A histidine, the only one in its chain, sits on a strand of our target, the large ribosomal subunit protein uL14. Beside it lies a hydrophobic patch bordered by lysines, the site covered by an 83-residue minibinder. All structures and binding outcomes here are computed predictions; none is measured in an experiment.

Target: MSKRGRGGSSGAKFRISLGLPVGAVINCADNTGAKNLYIISVKGIKGQLNRLPAAGVGDMVMATVKKGKPELRKKVHPAVVIRQRKSYRRKDGVFLYFEDNAGVIVNNKGEMKGSAITGPVAKECADLWPRIASNAGSIA

Starting binder: MSEVLKRAIELLKKGNVKAFLIQDNSPDPVKEYSPKEALEILKKLGKEYNQLVIDDNGNVKIFDLKSLKEYSMDEYIEYFSKQ

Predicted structure:
């Protein structure tokens, strides 16, 4: 199989593969008391293509908490994806994936609601979200 | 009927939107409904629901069913930051 899909017209887009459609349940990696996040929408995604909207590392989503503290389960929360299982390619040609899908709850300034992150933060997320990067114990 | 609920109903009547209702004190607090199902819930004035989210092809509106306020996604994130 010598199909090298470089995508002759893809030079204008350095986008990663999006692994988290609406309806996906991901781990909550912060210490807010949320155990998971159910993705209900992705910020900045237009649904014009009859495709399920999807998120990847570094994207902000609107999510609900299915397991966790009662006060967190009553409303929608903004969150940022910090890890995804779906493999993706970086600009340098390296492919990678994380062992789980995870996100953290944030406010409008991109500041975390929690004070700690369990596990690594993808570099793509850390580059876009300085406040998340500052709380990261490791960046991959 | 409030203007906020009228706008929610108009969006649901478009028919090509996604609707989610967030339920108070439920073991499964979020559920997606067809626009027609969401309309029936709104008409019955289901008091057990906290929020209705309508995704109109990427144009997201959040309706707080307790306070009867409507938010765009950006307005909601601003509001959330004050909570």

The binder's strands face target Y38, I40 and T64, while its third helix lies across target M62, H77 and P78. Each candidate carries mutations made to the reference, the best design so far. Mutated residues always belong to the binder, and their contact partners to the target.

## Candidate 1: F20→V, D24→W

F20, on the first strand, rests against target I40, and loop residue D24 grazes K74. The candidate is predicted to bind far more loosely than the start, with no reliable pose. Valine may be too short, or tryptophan too bulky.

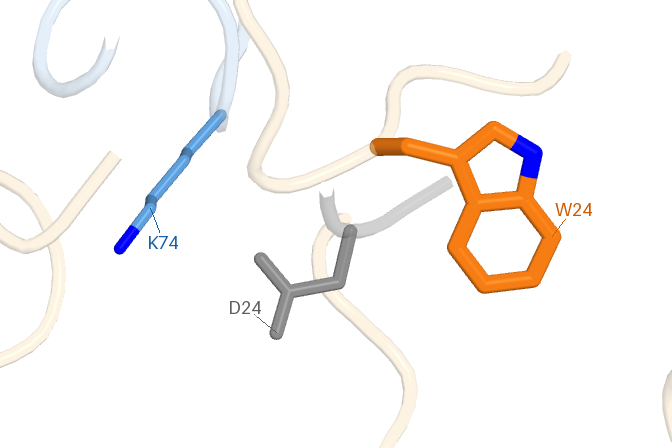
D24→W near target K74, overlaid on the reference pose, with the old side chain gray, the new orange and the target blue. Throughout, dashed lines are the polar contacts of just the one model drawn; the text follows the consensus of the predictions, so the two can differ.

## Candidate 2: V30→T

V30, on the second strand, touches target Y38, T64 and K66. Threonine gives a weaker predicted binder, so the start remains the reference. The two side chains have similar shapes, and without a dependable pose the contacts cannot explain the loss.

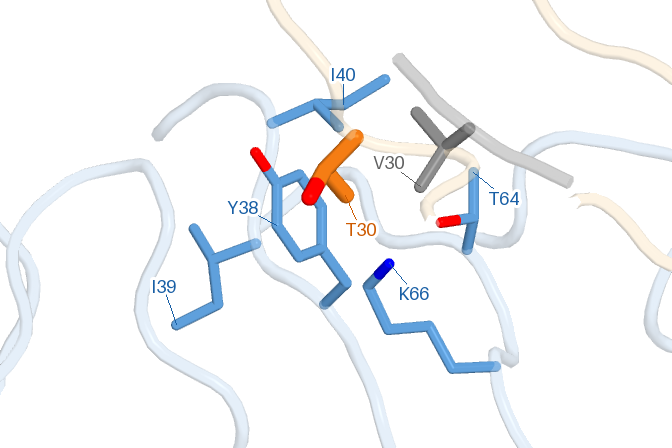
V30→T overlaid on the reference pose, near target Y38, T64 and K66.

## Candidate 3: L5→I, F80→Y

L5, in the first helix, has no lasting target contact. F80, in the third, meets K75, H77, P78 and I105. The modelled interface is far better, and this becomes the reference. Y80 gives up I105 but hydrogen-bonds to H77. Since I5 stays off the target, the added hydroxyl is the likelier cause, though this pair cannot prove it.

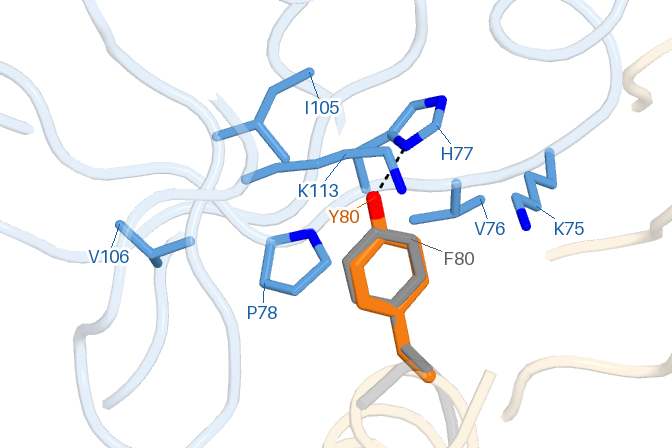
F80→Y among target K75, H77, P78 and I105.

## Candidate 4: F20→Y, V30→T, L39→K, I77→M

F20 now touches target Y38 and I40, and V30 meets Y38, T64 and K66. L39, in the second helix, has no steady partner, while I77, in the third, contacts K43, M62, P78 and N108. Predicted binding is tighter, and all four mutations enter the reference.

Y20 keeps the same partners and K39 gains none. T30 hydrogen-bonds to T64 and makes a backbone hydrogen bond with K66, while the longer M77 also reaches M60. Some packing elsewhere, against target K75, V76 and N108, is lost. No mutation can take sole credit, and V30→T was unfavorable alone, so context may matter.

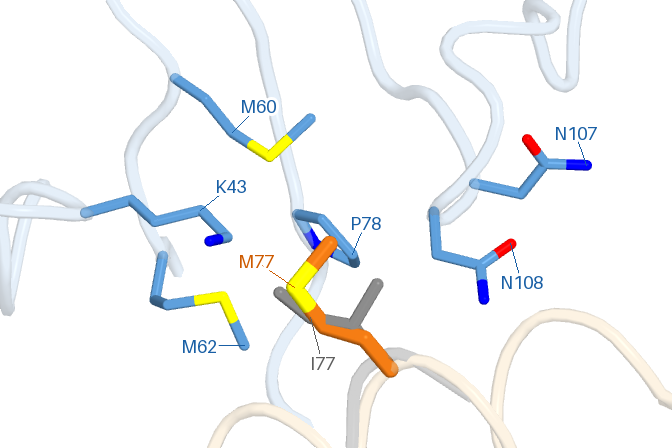
I77→M beside target K43, M60, M62 and P78.

## Candidate 5: Y20→I

Y20 lies against target Y38 and I40. Isoleucine makes a much weaker predicted binder that cannot be placed reliably. With phenylalanine and tyrosine accepted, and both valine and isoleucine candidates faring badly, this surface probably prefers a broad ring.

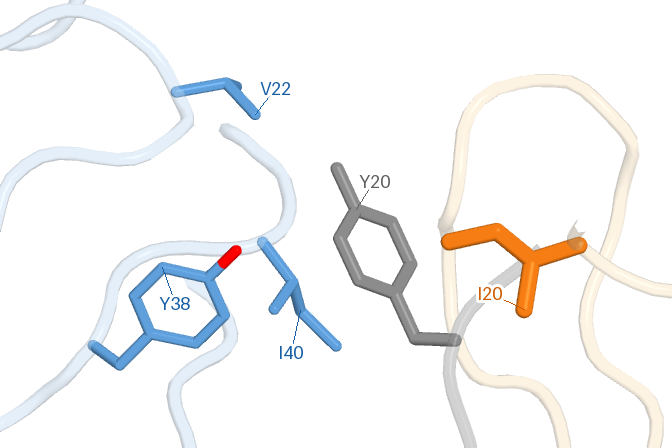
Y20→I overlaid on the reference pose, near target V22, Y38 and I40.

## Candidate 6: G46→P

G46 sits in a loop with no stable target contact. The computed interface improves, making this the reference. Proline has no steady partner either, so contacts do not explain the gain; its ring may stiffen the loop.

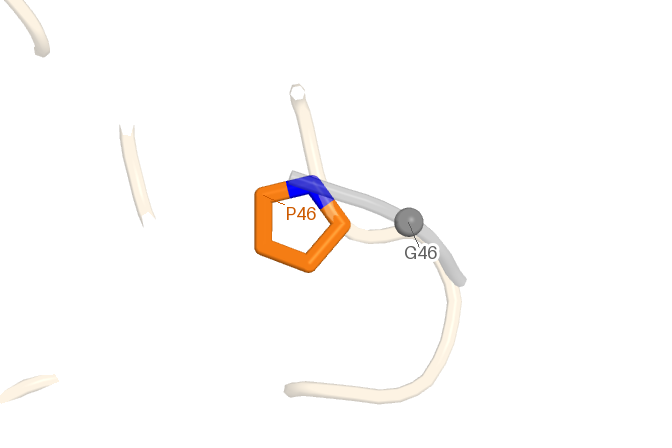
G46→P, with no target residue close enough to draw.

## Candidate 7: M77→V, S81→K

M77 spans target K43, M60, M62, P78 and N108. One helical turn on, S81 touches N107 and hydrogen-bonds to both the side chain and backbone of N108. The pair is expected to bind far more loosely. V77 loses K43 and M60, and K81 finds no lasting partner. Shorter reach, lost hydrogen bonds or both may be responsible.

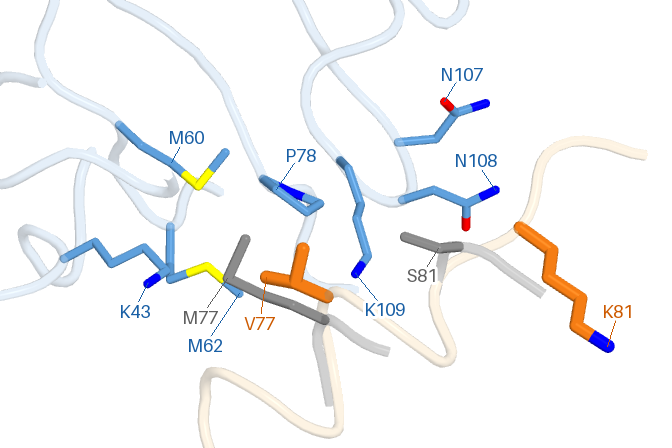
M77→V and S81→K near target K43, M60, M62 and N108.

## Candidate 8: T30→V, Y80→F

T30 touches target Y38 and hydrogen-bonds with T64 and K66; Y80 lies against H77 and P78, bonding to H77. Removing both hydroxyls gives a much weaker predicted binder. V30 retains only packing against T64. F80 gains I105 but loses the H77 bond, and binder S81 releases the N108 backbone. Packing apparently cannot replace these polar links.

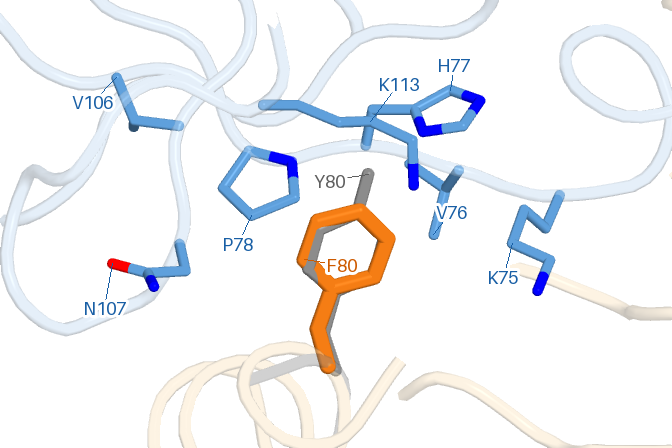
Y80→F beside target K75, H77 and P78.

## Candidate 9: I22→Y, Q51→W, V53→I, G58→N

On the binder's strands, I22 touches target T64 and K74, Q51 meets K75 and hydrogen-bonds to the V76 backbone, and V53 contacts I40. Loop residue G58 brushes I45, K46 and G47. The modelled interface is far worse, with no trustworthy pose. Every replacement is larger, so crowding is plausible.

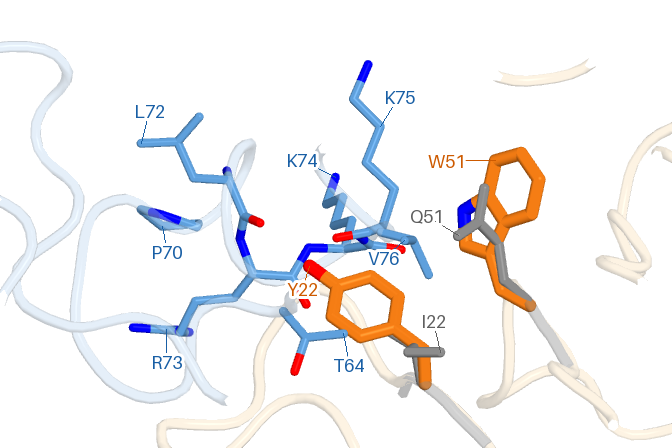
I22→Y and Q51→W overlaid on the reference pose, near target T64, K74, K75 and V76.

## Candidate 10: Y80→F

Y80, which rests on target H77 and P78 and bonds to H77, now changes alone. Predicted binding is far looser. F80 touches P78, I105 and N107 but leaves H77, and binder S81 again loses its bond to the N108 backbone. This isolates the hydroxyl, which probably holds the ring against the histidine and helps position the helix end.

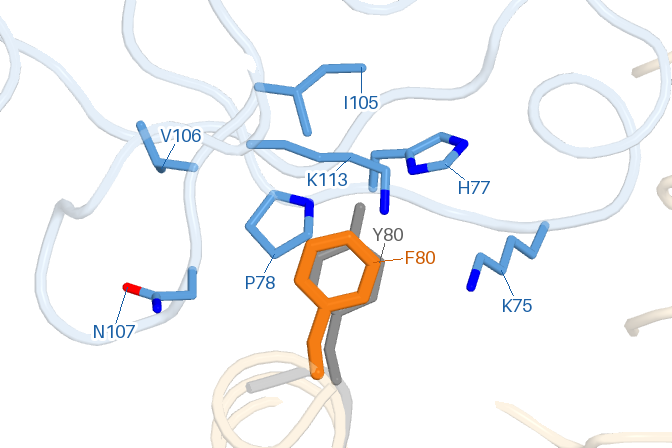
Y80→F among target H77, P78, I105 and N107.

## Candidate 11: I22→D, T30→Y

Both original residues touch target T64; I22 also meets K74, and T30 meets Y38 and K66. The result is a much weaker predicted binder whose placement is uncertain. Aspartate may bury a charge, and tyrosine may not fit the space threonine fills.

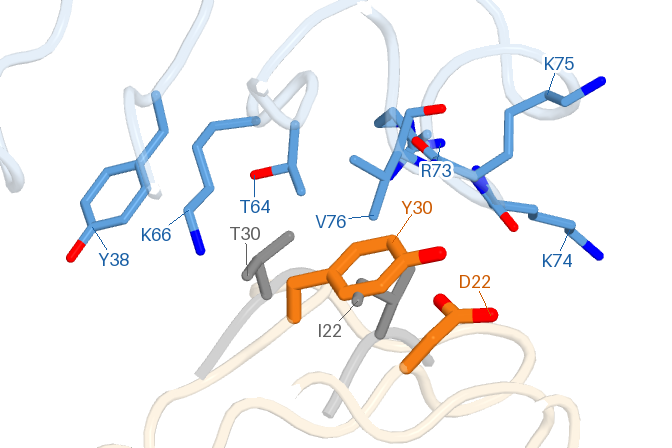
I22→D and T30→Y near target Y38, T64, K66 and K74.

## Candidate 12: Q51→Y, N57→Q

Q51 contacts target K75 and the V76 backbone, while loop residue N57 pairs backbone to backbone with G47. The computed interface is worse. Y51 still touches K75 and Q57 skims K46 and L49, but both hydrogen bonds disappear, and binder N50 leaves K74. Losing these holds on the target's backbone is a likely cause.

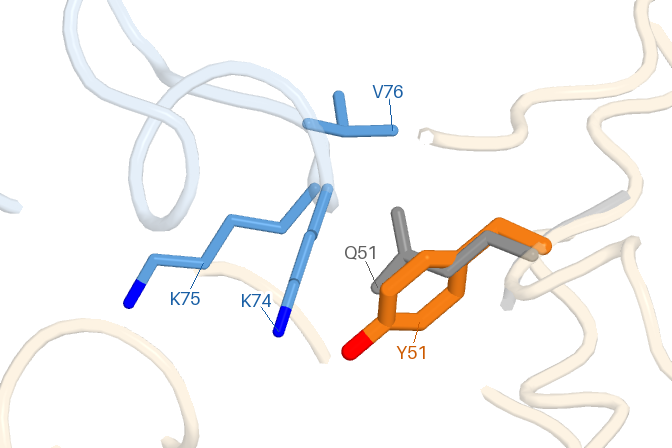
Q51→Y beside target K74, K75 and V76.

## Candidate 13: P29→W, Q51→L, D74→W, Y80→M

Loop residue P29 rests against target K66 and R73, and helical D74 grazes K43. Q51 and Y80 hydrogen-bond to V76 and H77 respectively. The candidate is expected to bind far more loosely, and no clear pose emerges. Leucine and methionine lack the groups that made those bonds, and the tryptophans may add clashes.

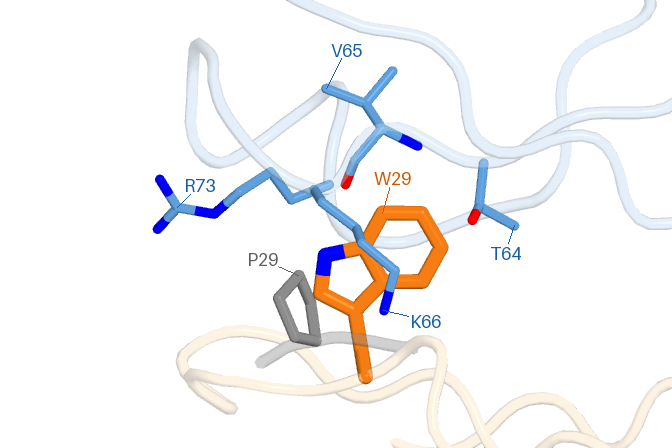
P29→W overlaid on the reference pose, near target K66 and R73.

## Candidate 14: M77→Y, S81→E

M77 covers the patch around target M60 and M62, and S81 bonds to N108. This is a much weaker predicted binder. Y77 keeps all of methionine's partners, although binder M73 loses K43. E81 trades the N108 bonds for a salt bridge with K109. That may be a poor exchange, but the bulkier ring could also contribute.

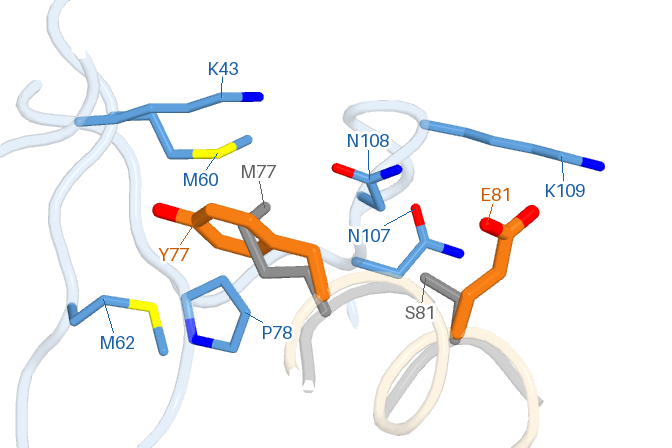
M77→Y and S81→E near target M60, M62, N108 and K109.

## Candidate 15: V53→L, V60→F, Y76→E, Y80→F

V53 touches target I40, and V60, on the fourth strand, just reaches S41. Helical Y76 lies against M62 and V76 and bonds to the latter's backbone; Y80 bonds to H77. The modelled interface is far worse, without a convincing pose. Y80→F is already costly alone, so we learn little about the others, though glutamate seems ill suited to hydrophobic neighbors.

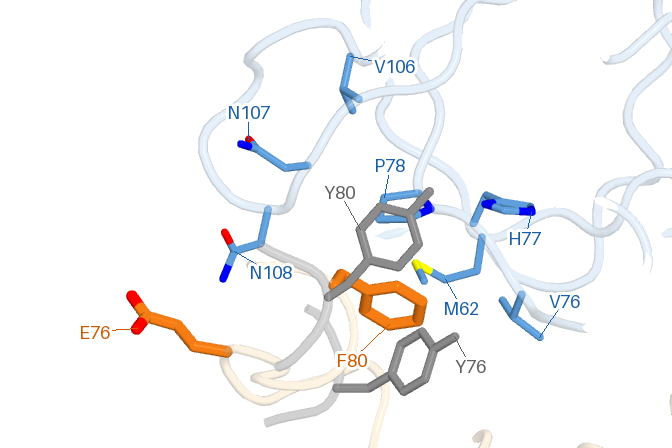
Y76→E and Y80→F near target M62, V76, H77 and P78.

## Candidate 16: I22→T, D24→S, D28→L, D74→V

I22 touches target T64 and K74, D24 meets K74, loop residue D28 forms a salt bridge with K66, and D74 brushes K43. Predicted binding is far looser. T22 and S24 gain backbone hydrogen bonds with K74 and R73 respectively, but T22 leaves T64, and L28 and V74 have no steady partners. Removing three acidic groups facing lysines plausibly weakens electrostatic attraction.

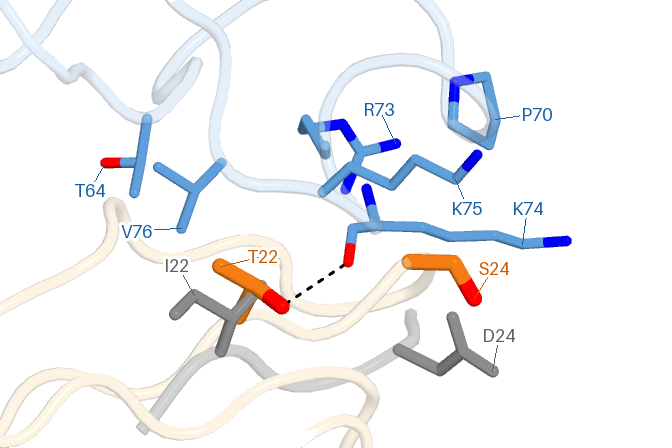
I22→T and D24→S near target T64, R73 and K74.

## Candidate 17: N57→Q, S81→E

N57 pairs with the target backbone at G47, and S81 bonds to N108. The candidate is a much weaker predicted binder. Q57 preserves the backbone pairing, while E81 again swaps the N108 bonds for a K109 salt bridge, and binder M77 loses K43. Suspicion falls on position 81, although it never changes alone.

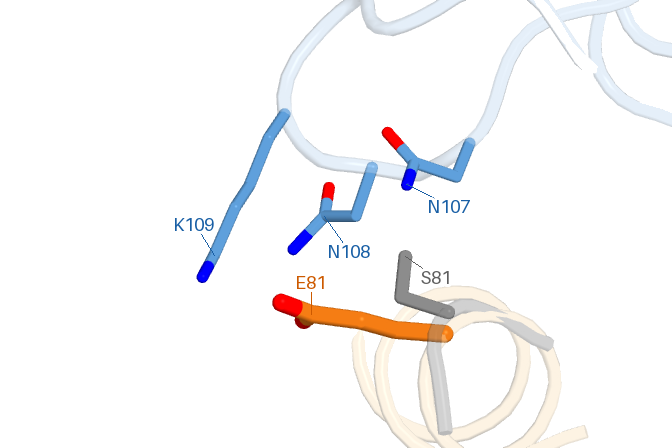
S81→E beside target N107, N108 and K109.

## What uL14 asks of a binder

The best design is candidate 6, predicted to bind far better than the start. It carries L5→I, F20→Y, V30→T, L39→K, G46→P, I77→M and F80→Y.

Final binder: MSEVIKRAIELLKKGNVKAYLIQDNSPDPTKEYSPKEAKEILKKLPKEYNQLVIDDNGNVKIFDLKSLKEYSMDEYMEYYSKQ

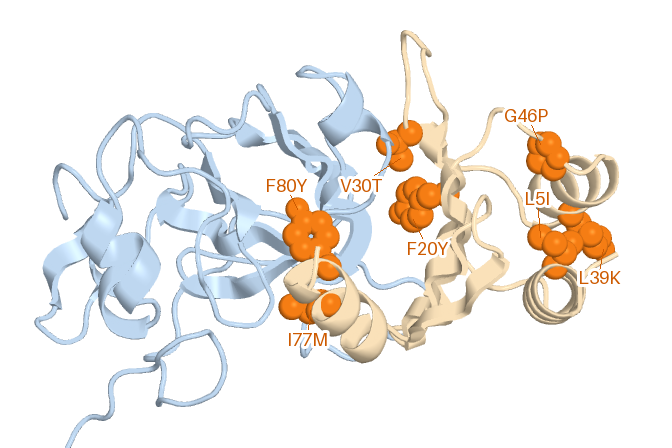
The final complex, with the target pale blue, the binder pale orange and the mutated side chains as orange spheres.

On the binder's third helix, the predictions most clearly favor tyrosine at 80, hydrogen-bonded to target H77. With less direct evidence, they favor a flexible methionine at 77 reaching M60 and M62, a small serine at 81 bonding to N108, and tyrosine at 76 against M62 and V76.

On the strands and loops, they favor an aromatic ring at 20 over target Y38 and I40, compact side chains at 22 and 30 beside T64, glutamine at 51 for the V76 backbone, and an acid at 28 facing K66. Proline at 46 helps without steady target contact.

The predictions argue against removing the hydroxyl at 80 or the ring at 20. Judging from combined mutations, they also discourage a long charged residue at 81, added bulk at 22, 30 or 51, and stripping away the acids that face the target's lysines.